Reshaping an antibody Fv against a Microbacterium DUF3263 protein

The binder covers a largely helical surface of a DUF3263 domain-containing protein from Microbacterium, where alanines and other nonpolar residues lie among charged side chains. All structures and binding outcomes here are computational predictions, and none comes from an assay.

Target sequence: MSPAELLAFEAANPGWSSNKEMRIRRELQVTPPRYLQLLLRAADSTEGMLADPITARLVRSPGRRARVAAQR

Starting Fv: VH: EVQLVQSGAEVKKPGESLKISCKGSGYTFEKYLMHWVRQAPGQRLEWMGSILGEFGLTAYNQKFKDRFVFSLDTSVSTAYLQISSLKAEDTAVYYCARTQTLWFAYWGQGTTVTVSS VL: DIQMTQSPSSVSASVGDRVTITCSASQGFRYKFNWYQQKPGKAPKLLIYHASTLQSGVPSRFSGSGSGTDFTLTISSLQPEDFATYYCQYFSETQRTFGGGTKLEIK

Structure prediction before any mutation:
């Protein structure tokens, strides 16, 4: 999964729901906890910022980071 | 309302240089990628590269790594494309475009550059 | 890196016709795929992003579909104002590749 792909999926599927979790498993073939880890790394990367700096900034917001931390 | 306004048409001779401007308004200029797209007469759109002010990041299409330089002046919300050592094949319309996240939702009106002897 | 094949290169059609334009990319992810319309002397205009989502203000006669590497733009009932050149676009971190374009002429 490239940073551009992760951020594109997040931009198209904002928020969090059981439907999004099912789409993550089906379309991206990763678990939702793994997706969140990869997404946070993508949002902090140069490649991610050059792909979609807006979505990357939203992913780095305090609410998103707290969800990732809670899933550890 | 997001607007991108470009500098006027240029007529140049081979070997000269030019600098095209693109002034953005209606948004926080440094937080969005600004892209440059070229279209030679009768040809497809070609992405040239992008620049992001917030982190000072640039990406160039490999075709345009030589003679083409992107820059910003965030104090006046303006992006620049500088072309040096102009060639006849640089004759084209040059667009600036801003992404809405991943797609080009906003375009400048284009700057027509003609390079002829 | 990313290569795009857009077809047909041109099409001539009548008002009311259904028109279909296709694009194949060497790499595919529907969320990185867009369609643009360009009229002579004008900047391109975004029609569709994420392969199938209409941009605000775009008429509902335009639709996009596809996944993987193959994508389609459809105009369900052609109008006189739809004469233009249409471009598909696929992007990555380092490239925003446009298709070769499809010139749509209205009879």
């Amino acid at each position: 999964m490239s940073p551009a792909e992760l951020l594109a999926f997040e931009a198209a599927n904002p928020g969090w729901s059981s439907n999004k979790e099912m789409r993550i498993r089906r379309e991206l073939q990763v678990t939702p906890p793994r997706y969140l880890q990869l997404l946070l790394r993508a949002a902090d990367s140069t490649e991610g910022m050059l792909a979609d700096p807006i979505t990357a900034r939203l992913v780095r917001s305090p609410g998103r980071r707290a969800r990732v931390a809670a899933q550890r | 309302e997001v607007q991108l306004v470009q500098s006027g048409a240029e007529v140049k001779k081979p070997g000269e240089s030019l600098k095209i401007s693109c002034k953005g308004s209606g948004y926080t200029f440094e937080k969005y990628l600004m892209h440059w797209v070229r279209q030679a007469p009768g040809q497809r759109l070609e992405w040239m590269g992008s620049i992001l002010g917030e982190f000072g990041l640039t990406a160039y299409n490999q075709k345009f790594k030589d003679r083409f330089v992107f820059s910003l002046d965030t104090s006046v919300s303006t992006a620049y494309l500088q072309i040096s050592s102009l060639k006849a094949e640089d004759t084209a319309v040059y667009y600036c475009a801003r992404t809405q996240t991943l797609w080009f939702a906003y375009w400048g009106q284009g700057t027509t550059v003609t390079v002829s002897s | 890196d990313i290569q795009m094949t857009q077809s047909p290169s041109s099409v001539s059609a009548s008002v009311g016709d259904r028109v279909t334009i296709t694009c194949s990319a060497s790499q595919g992810f529907r969320y990185k795929f867009n369609w643009y319309q360009q009229k002579p002397g004008k900047a391109p205009k975004l029609l569709i992003y994420h392969a199938s989502t209409l941009q605000s203000g775009v008429p509902s006669r335009f639709s996009g579909s596809g996944s993987g590497t193959d994508f389609t733009l459809t105009i369900s009932s052609l109008q006189p104002e739809d004469f233009a050149t249409y471009y598909c676009q696929y992007f990555s971190e380092t490239q925003r590749t446009f298709g070769g374009g499809t010139k749509l002429e209205i009879k």

VH and VL are each numbered sequentially, and residues without a chain label belong to the target. Each mutant is made from, and compared with, the template: the best design so far, initially the starting Fv.

Q: Does VH p.Leu33Phe + VH p.Glu54Asp + VL p.Tyr31Phe show enhanced predicted affinity?

A: No, greatly diminished, with no reliable binding pose. In the template, VH Leu33 packs against Leu50 and Pro53, VH Glu54 forms a salt bridge with Arg57, and VL Tyr31 covers Ala8, Phe9 and Ala12 while hydrogen bonding to Arg23 and Glu27. Added bulk, a shorter acid or the missing hydroxyl could each be responsible.

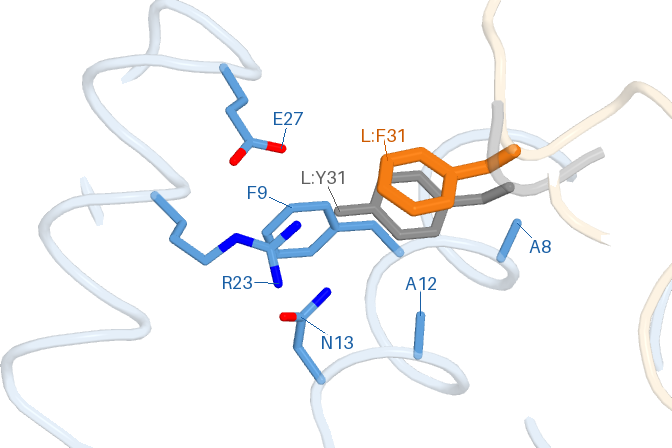
VL p.Tyr31Phe near Ala8, Phe9, Ala12, Arg23 and Glu27, with the old side chain gray, the new one orange and target residues blue. These views use one predicted model apiece and draw its polar contacts as dashes; only those that persist from model to model count as bonds in the text.

Q: Is VH p.Leu33Ile + VH p.Leu57Arg + VL p.Tyr31Phe a predicted gain, loss or neutral change?

A: A large loss, again without a dependable pose. VH Leu57 normally rests on Thr46, Met49 and Leu50, a mostly nonpolar patch that probably suits arginine poorly. However, VH 33 also changes shape and VL 31 loses its hydroxyl.

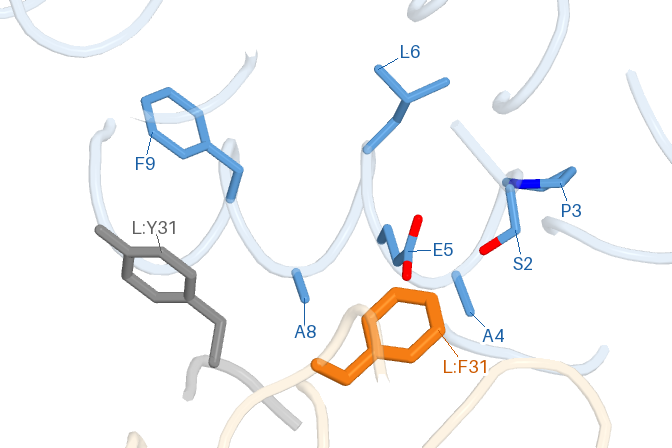
VL p.Tyr31Phe overlaid on the template's pose, with Ala4, Glu5, Ala8 and Phe9.

Q: How does VH p.Leu33Trp + VH p.Leu57Thr + VL p.Phe29Tyr affect the modelled bound state?

A: It is strongly destabilised, and its geometry is uncertain. Tryptophan may crowd Leu50 and Pro53, while threonine offers less nonpolar surface than leucine. VL Phe29, which lies against Glu5 and Leu28, acquires a hydroxyl. These effects cannot be separated.

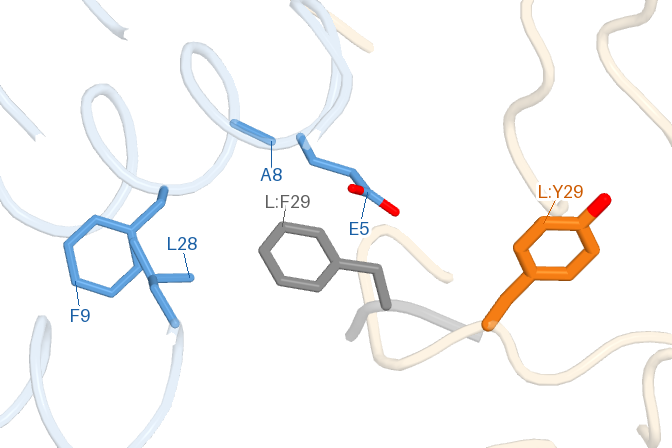
VL p.Phe29Tyr overlaid on the template's pose, with Glu5, Ala8, Phe9 and Leu28.

Q: What does VH p.Glu54Arg + VL p.Arg30Gln + VL p.Tyr31Phe do to predicted affinity?

A: It lowers it sharply, leaving no trustworthy pose. Glutamine removes a positive charge near Arg23, but arginine at VH 54 replaces the salt bridge partner of Arg57 with a like charge. The hydroxyl that binds Arg23 and Glu27 is also gone.

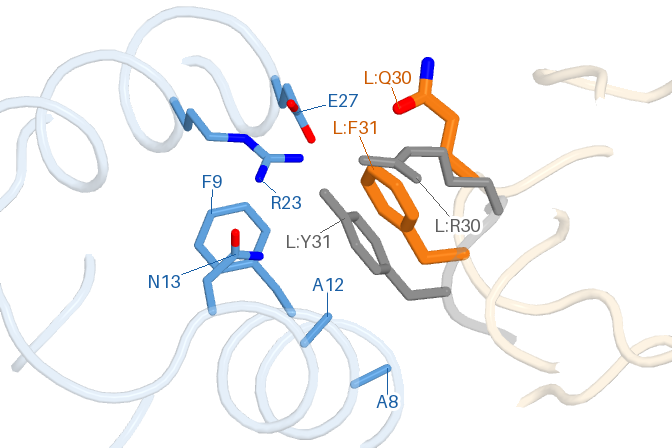
VL p.Arg30Gln + VL p.Tyr31Phe overlaid on the template's pose, with Phe9, Ala12, Arg23 and Glu27.

Q: Does VH p.Leu102Ser make a better predicted binder?

A: Yes, it does, and it becomes the template. This CDR-H3 leucine packs against Ala8, Ala51 and Asp52, whereas serine only grazes Ala51. Lost contact does not explain a gain, though a small polar residue may sit more easily beside the charged Asp52.

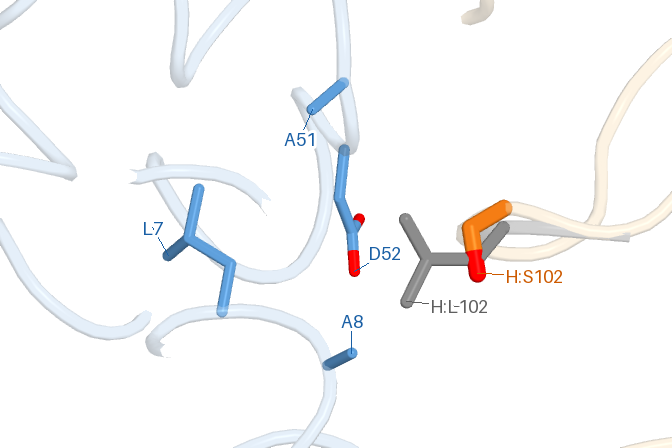
VH p.Leu102Ser with Leu7, Ala8, Ala51 and Asp52.

Q: Is predicted binding diminished by VH p.Lys31Arg + VH p.Ser50Met + VL p.Ser92Trp?

A: Yes, diminished, so the template stays. VH Arg31 keeps lysine's contacts and like charge beside Arg57. VH Met50 packs on Leu50, which serine only brushes, but VL Trp92 trades a slight touch on Ala4 for no stable contact. VL Thr94 gains contact with Leu50, while VH Ala59 loses it and VH Thr101 leaves Asp52. VL Glu93 loses its hydrogen bond to Ser2 and nears the acidic Glu47. The added bulk may displace neighbouring residues.

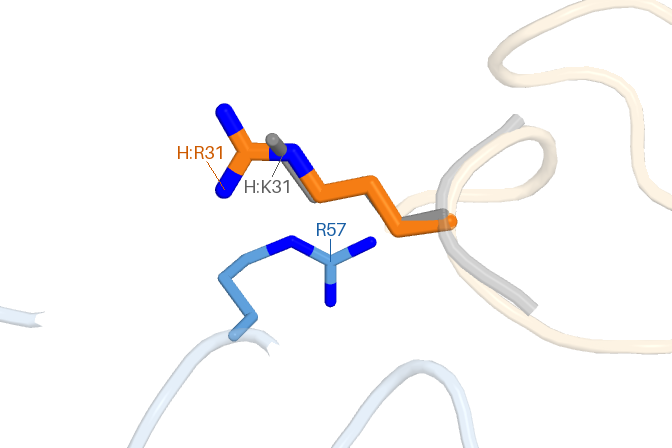
VH p.Lys31Arg beside Arg57.

Q: Does VH p.Phe55Tyr + VL p.His50Ile enhance predicted affinity?

A: No, it is comparable, and neither change is kept. VH 55 still packs on Met49 and adds a hydrogen bond to Arg60, while VL 50 still covers Ala12. VL Tyr31 gains a hydrogen bond to Asn13, but VL Arg96 loses one to the Leu50 backbone. These shifts may offset one another.

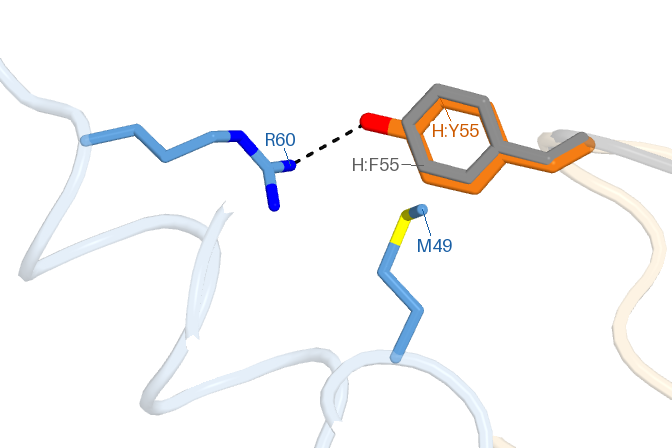
VH p.Phe55Tyr with Met49 and Arg60.

Q: Is VH p.Thr101Ser + VL p.Glu93Ser + VL p.Thr94Val a gain, loss or neutral for predicted binding?

A: A gain, and all three changes enter the template. In CDR-L3, Glu93 hydrogen bonds to Ser2 and the Ala4 backbone but lies against Glu47. Serine gives up those bonds for one to Glu47, plausibly relieving repulsion. VL Val94 packs on Glu47 and Leu50, where threonine has no lasting contact. At VH 101, packing on Asp52 and Ile54 gives way to light contacts. No change can be credited alone.

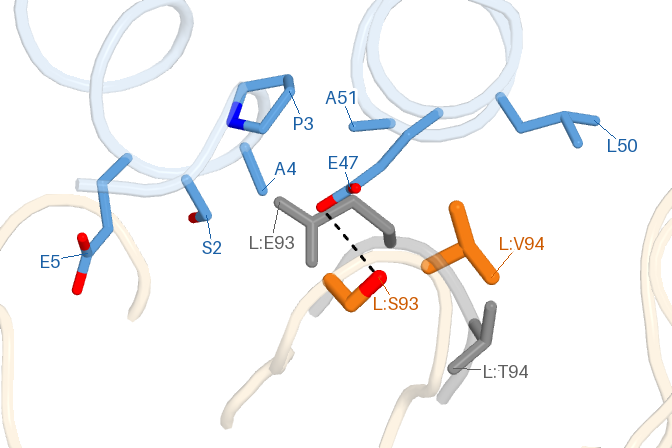
VL p.Glu93Ser + VL p.Thr94Val with Ser2, Ala4, Glu47 and Leu50.

Q: How would you characterise the impact of VL p.Ser93Gly on the modelled bound state?

A: It is essentially unaltered, so serine stays. Glycine loses the hydrogen bond to Glu47 and only skims Ala4, Glu47 and Ala51. That bond therefore seems to contribute little.

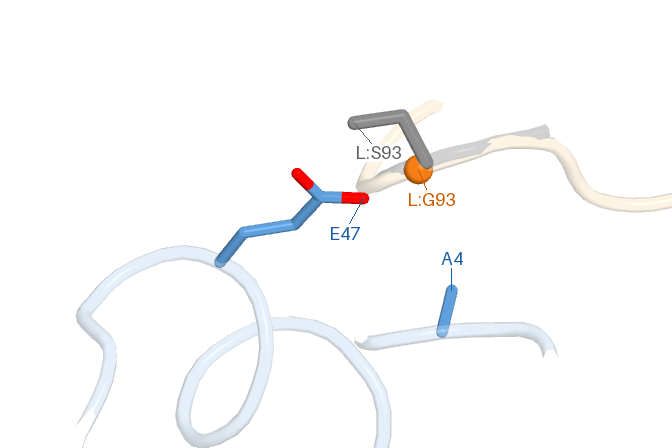
VL p.Ser93Gly with Ala4 and Glu47.

Q: What happens to predicted affinity with VH p.Leu33Val + VH p.Phe55Tyr + VL p.Phe29Tyr?

A: It falls steeply. All three positions keep their packing partners, and VL Tyr29 even adds a hydrogen bond to the Glu5 backbone. Elsewhere, VH Leu52 loses Pro53, VH Ala59 loses Leu50, and VL Tyr31 loses its bond to Arg23, suggesting a shifted fit. VH Tyr55 has already appeared in a neutral mutant, so the other two changes are likelier causes.

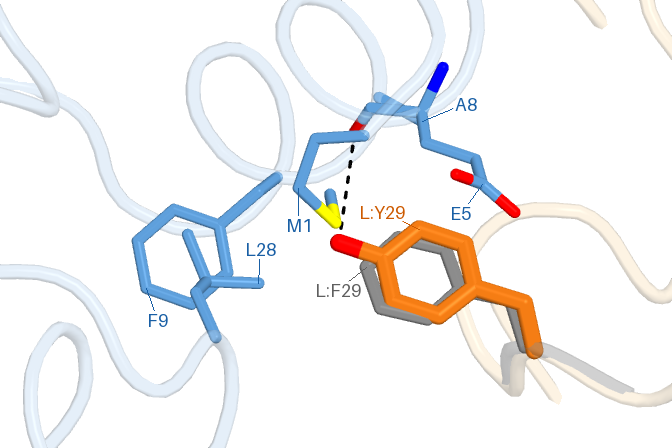
VL p.Phe29Tyr with Met1, Glu5, Phe9 and Leu28.

Q: Is VH p.Leu52Glu predicted to make this a better binder?

A: No, a much worse one, with no convincing pose. This CDR-H2 leucine packs against Met49 and Pro53. Glutamate would probably have to shed water there without a compensating charge. As a lone change, it directly supports keeping this position nonpolar.

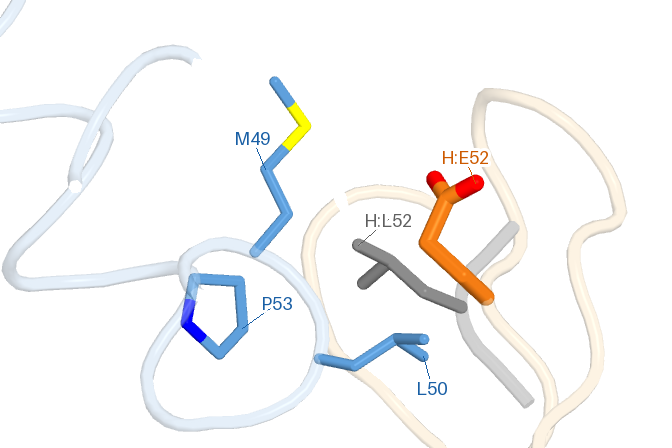
VH p.Leu52Glu overlaid on the template's pose, with Met49, Leu50 and Pro53.

Q: Does VH p.Glu54Lys + VL p.Phe29Tyr diminish predicted binding?

A: Yes, severely, and no pose is well supported. Lysine removes the salt bridge and would face Arg57 with a like charge. Repulsion is plausible, but the tyrosine introduced beside Glu5 and Leu28 also appears only in much poorer mutants, so the cause remains open.

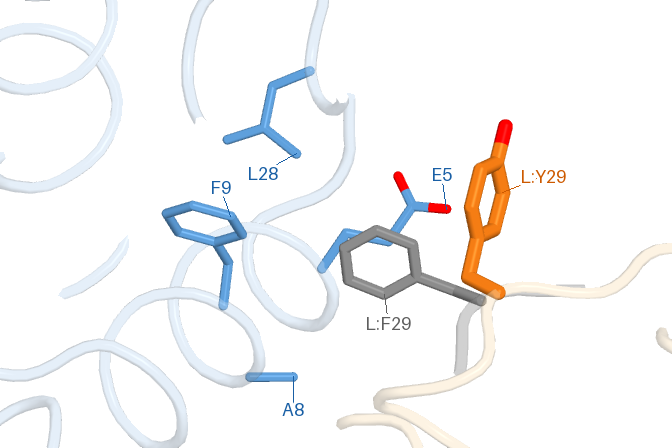
VL p.Phe29Tyr overlaid on the template's pose, with Glu5, Ala8, Phe9 and Leu28.

Q: Does VL p.Lys32Leu + VL p.Phe91Leu show enhanced predicted affinity over the template?

A: Yes, enhanced, and both changes are carried forward. VL 32 gives up a salt bridge with Glu5 but now packs on Ala4 and Ala8 as well as Glu5. VL 91 keeps Ala4 and adds Ala51, although VL His50 loses contact with Ala11. The leucines may together fit this alanine-rich surface more closely.

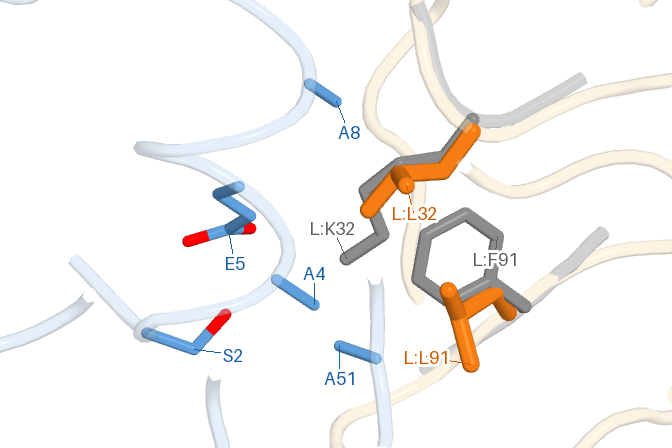
VL p.Lys32Leu + VL p.Phe91Leu with Ala4, Glu5, Ala8 and Ala51.

Q: Would you label VL p.Ser93Arg a predicted gain, loss or neutral change?

A: Neutral, so the template stands. Arginine replaces serine's hydrogen bond with a salt bridge to Glu47 and packs against Ser2. Since glycine also performs like serine, this position appears to tolerate very different side chains without rewarding extra contact.

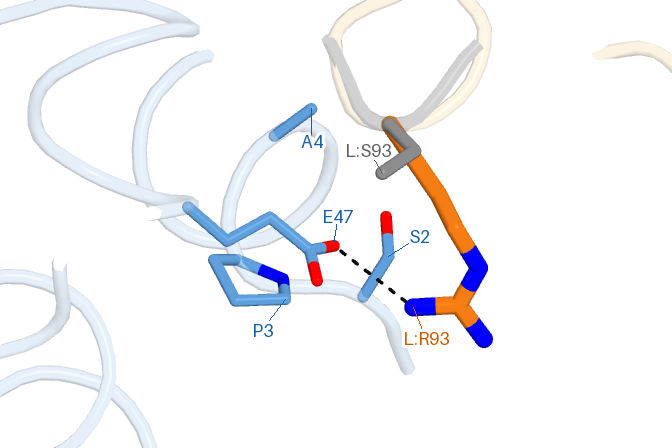
VL p.Ser93Arg with Ser2, Pro3, Ala4 and Glu47.

Q: What is the impact of VH p.Lys31Tyr + VL p.Leu32Lys + VL p.Ser93Gly on the modelled bound state?

A: It is destabilised, and the mutant is set aside. VH Tyr31 removes a like charge and still packs on and hydrogen bonds to Arg57. VL Lys32 keeps leucine's packing partners without regaining the salt bridge, and glycine drops the bond to Glu47. VH Phe55 gains Arg60, but VL Phe29 loses Phe9 and VL Leu91 loses Ala4. Glycine alone is neutral on an earlier template, so tyrosine or a charge over the alanines is the likelier cause.

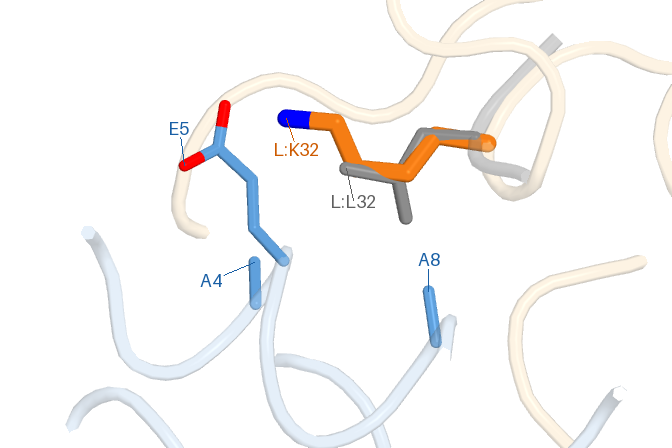
VL p.Leu32Lys with Ala4, Glu5 and Ala8.

The best design carries VH p.Thr101Ser + VH p.Leu102Ser + VL p.Lys32Leu + VL p.Phe91Leu + VL p.Glu93Ser + VL p.Thr94Val. Its interface is confidently modelled, and its predicted binding is far better than that of the starting Fv.

Final Fv: VH: EVQLVQSGAEVKKPGESLKISCKGSGYTFEKYLMHWVRQAPGQRLEWMGSILGEFGLTAYNQKFKDRFVFSLDTSVSTAYLQISSLKAEDTAVYYCARTQSSWFAYWGQGTTVTVSS VL: DIQMTQSPSSVSASVGDRVTITCSASQGFRYLFNWYQQKPGKAPKLLIYHASTLQSGVPSRFSGSGSGTDFTLTISSLQPEDFATYYCQYLSSVQRTFGGGTKLEIK

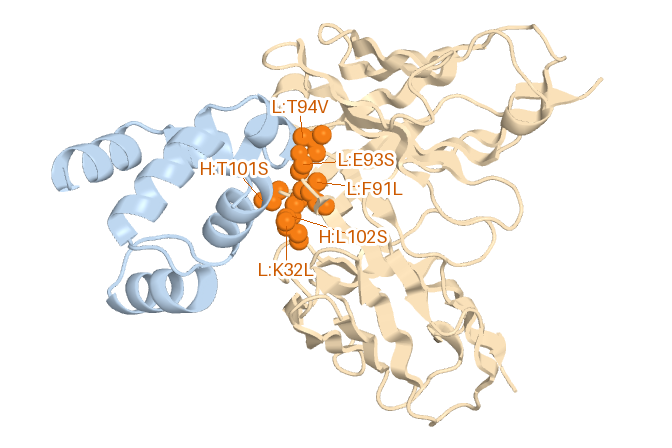
The final complex, with the target pale blue, the binder pale orange and side chains that differ from the start as orange spheres.

For this target, the predictions favor nonpolar cover over Met49, Leu50 and Pro53, supplied by leucines at VH 33, 52 and 57 and valine at VL 94. They also favor leucines at VL 32 and 91 over Ala4, Ala8 and Ala51, and small polar residues at VH 101 and 102, where Ser101 hydrogen bonds to Asp52 in the final model. The best design retains VH Glu54 opposite Arg57, VL Tyr31 reaching Arg23 and Glu27, VL Phe29 against Phe9 and Leu28, and VL Arg96 bonding to the Leu50 and Ala51 backbone. VL 93 accepts serine, glycine or arginine.

The predictions argue most directly against an acid at VH 52 or a return to leucine at VH 102. On evidence from combined changes only, they also discourage replacing VH Leu33 or Leu57, a positive charge at VH 54, an acid at VL 93, and swapping phenylalanine and tyrosine at VL 29 or 31.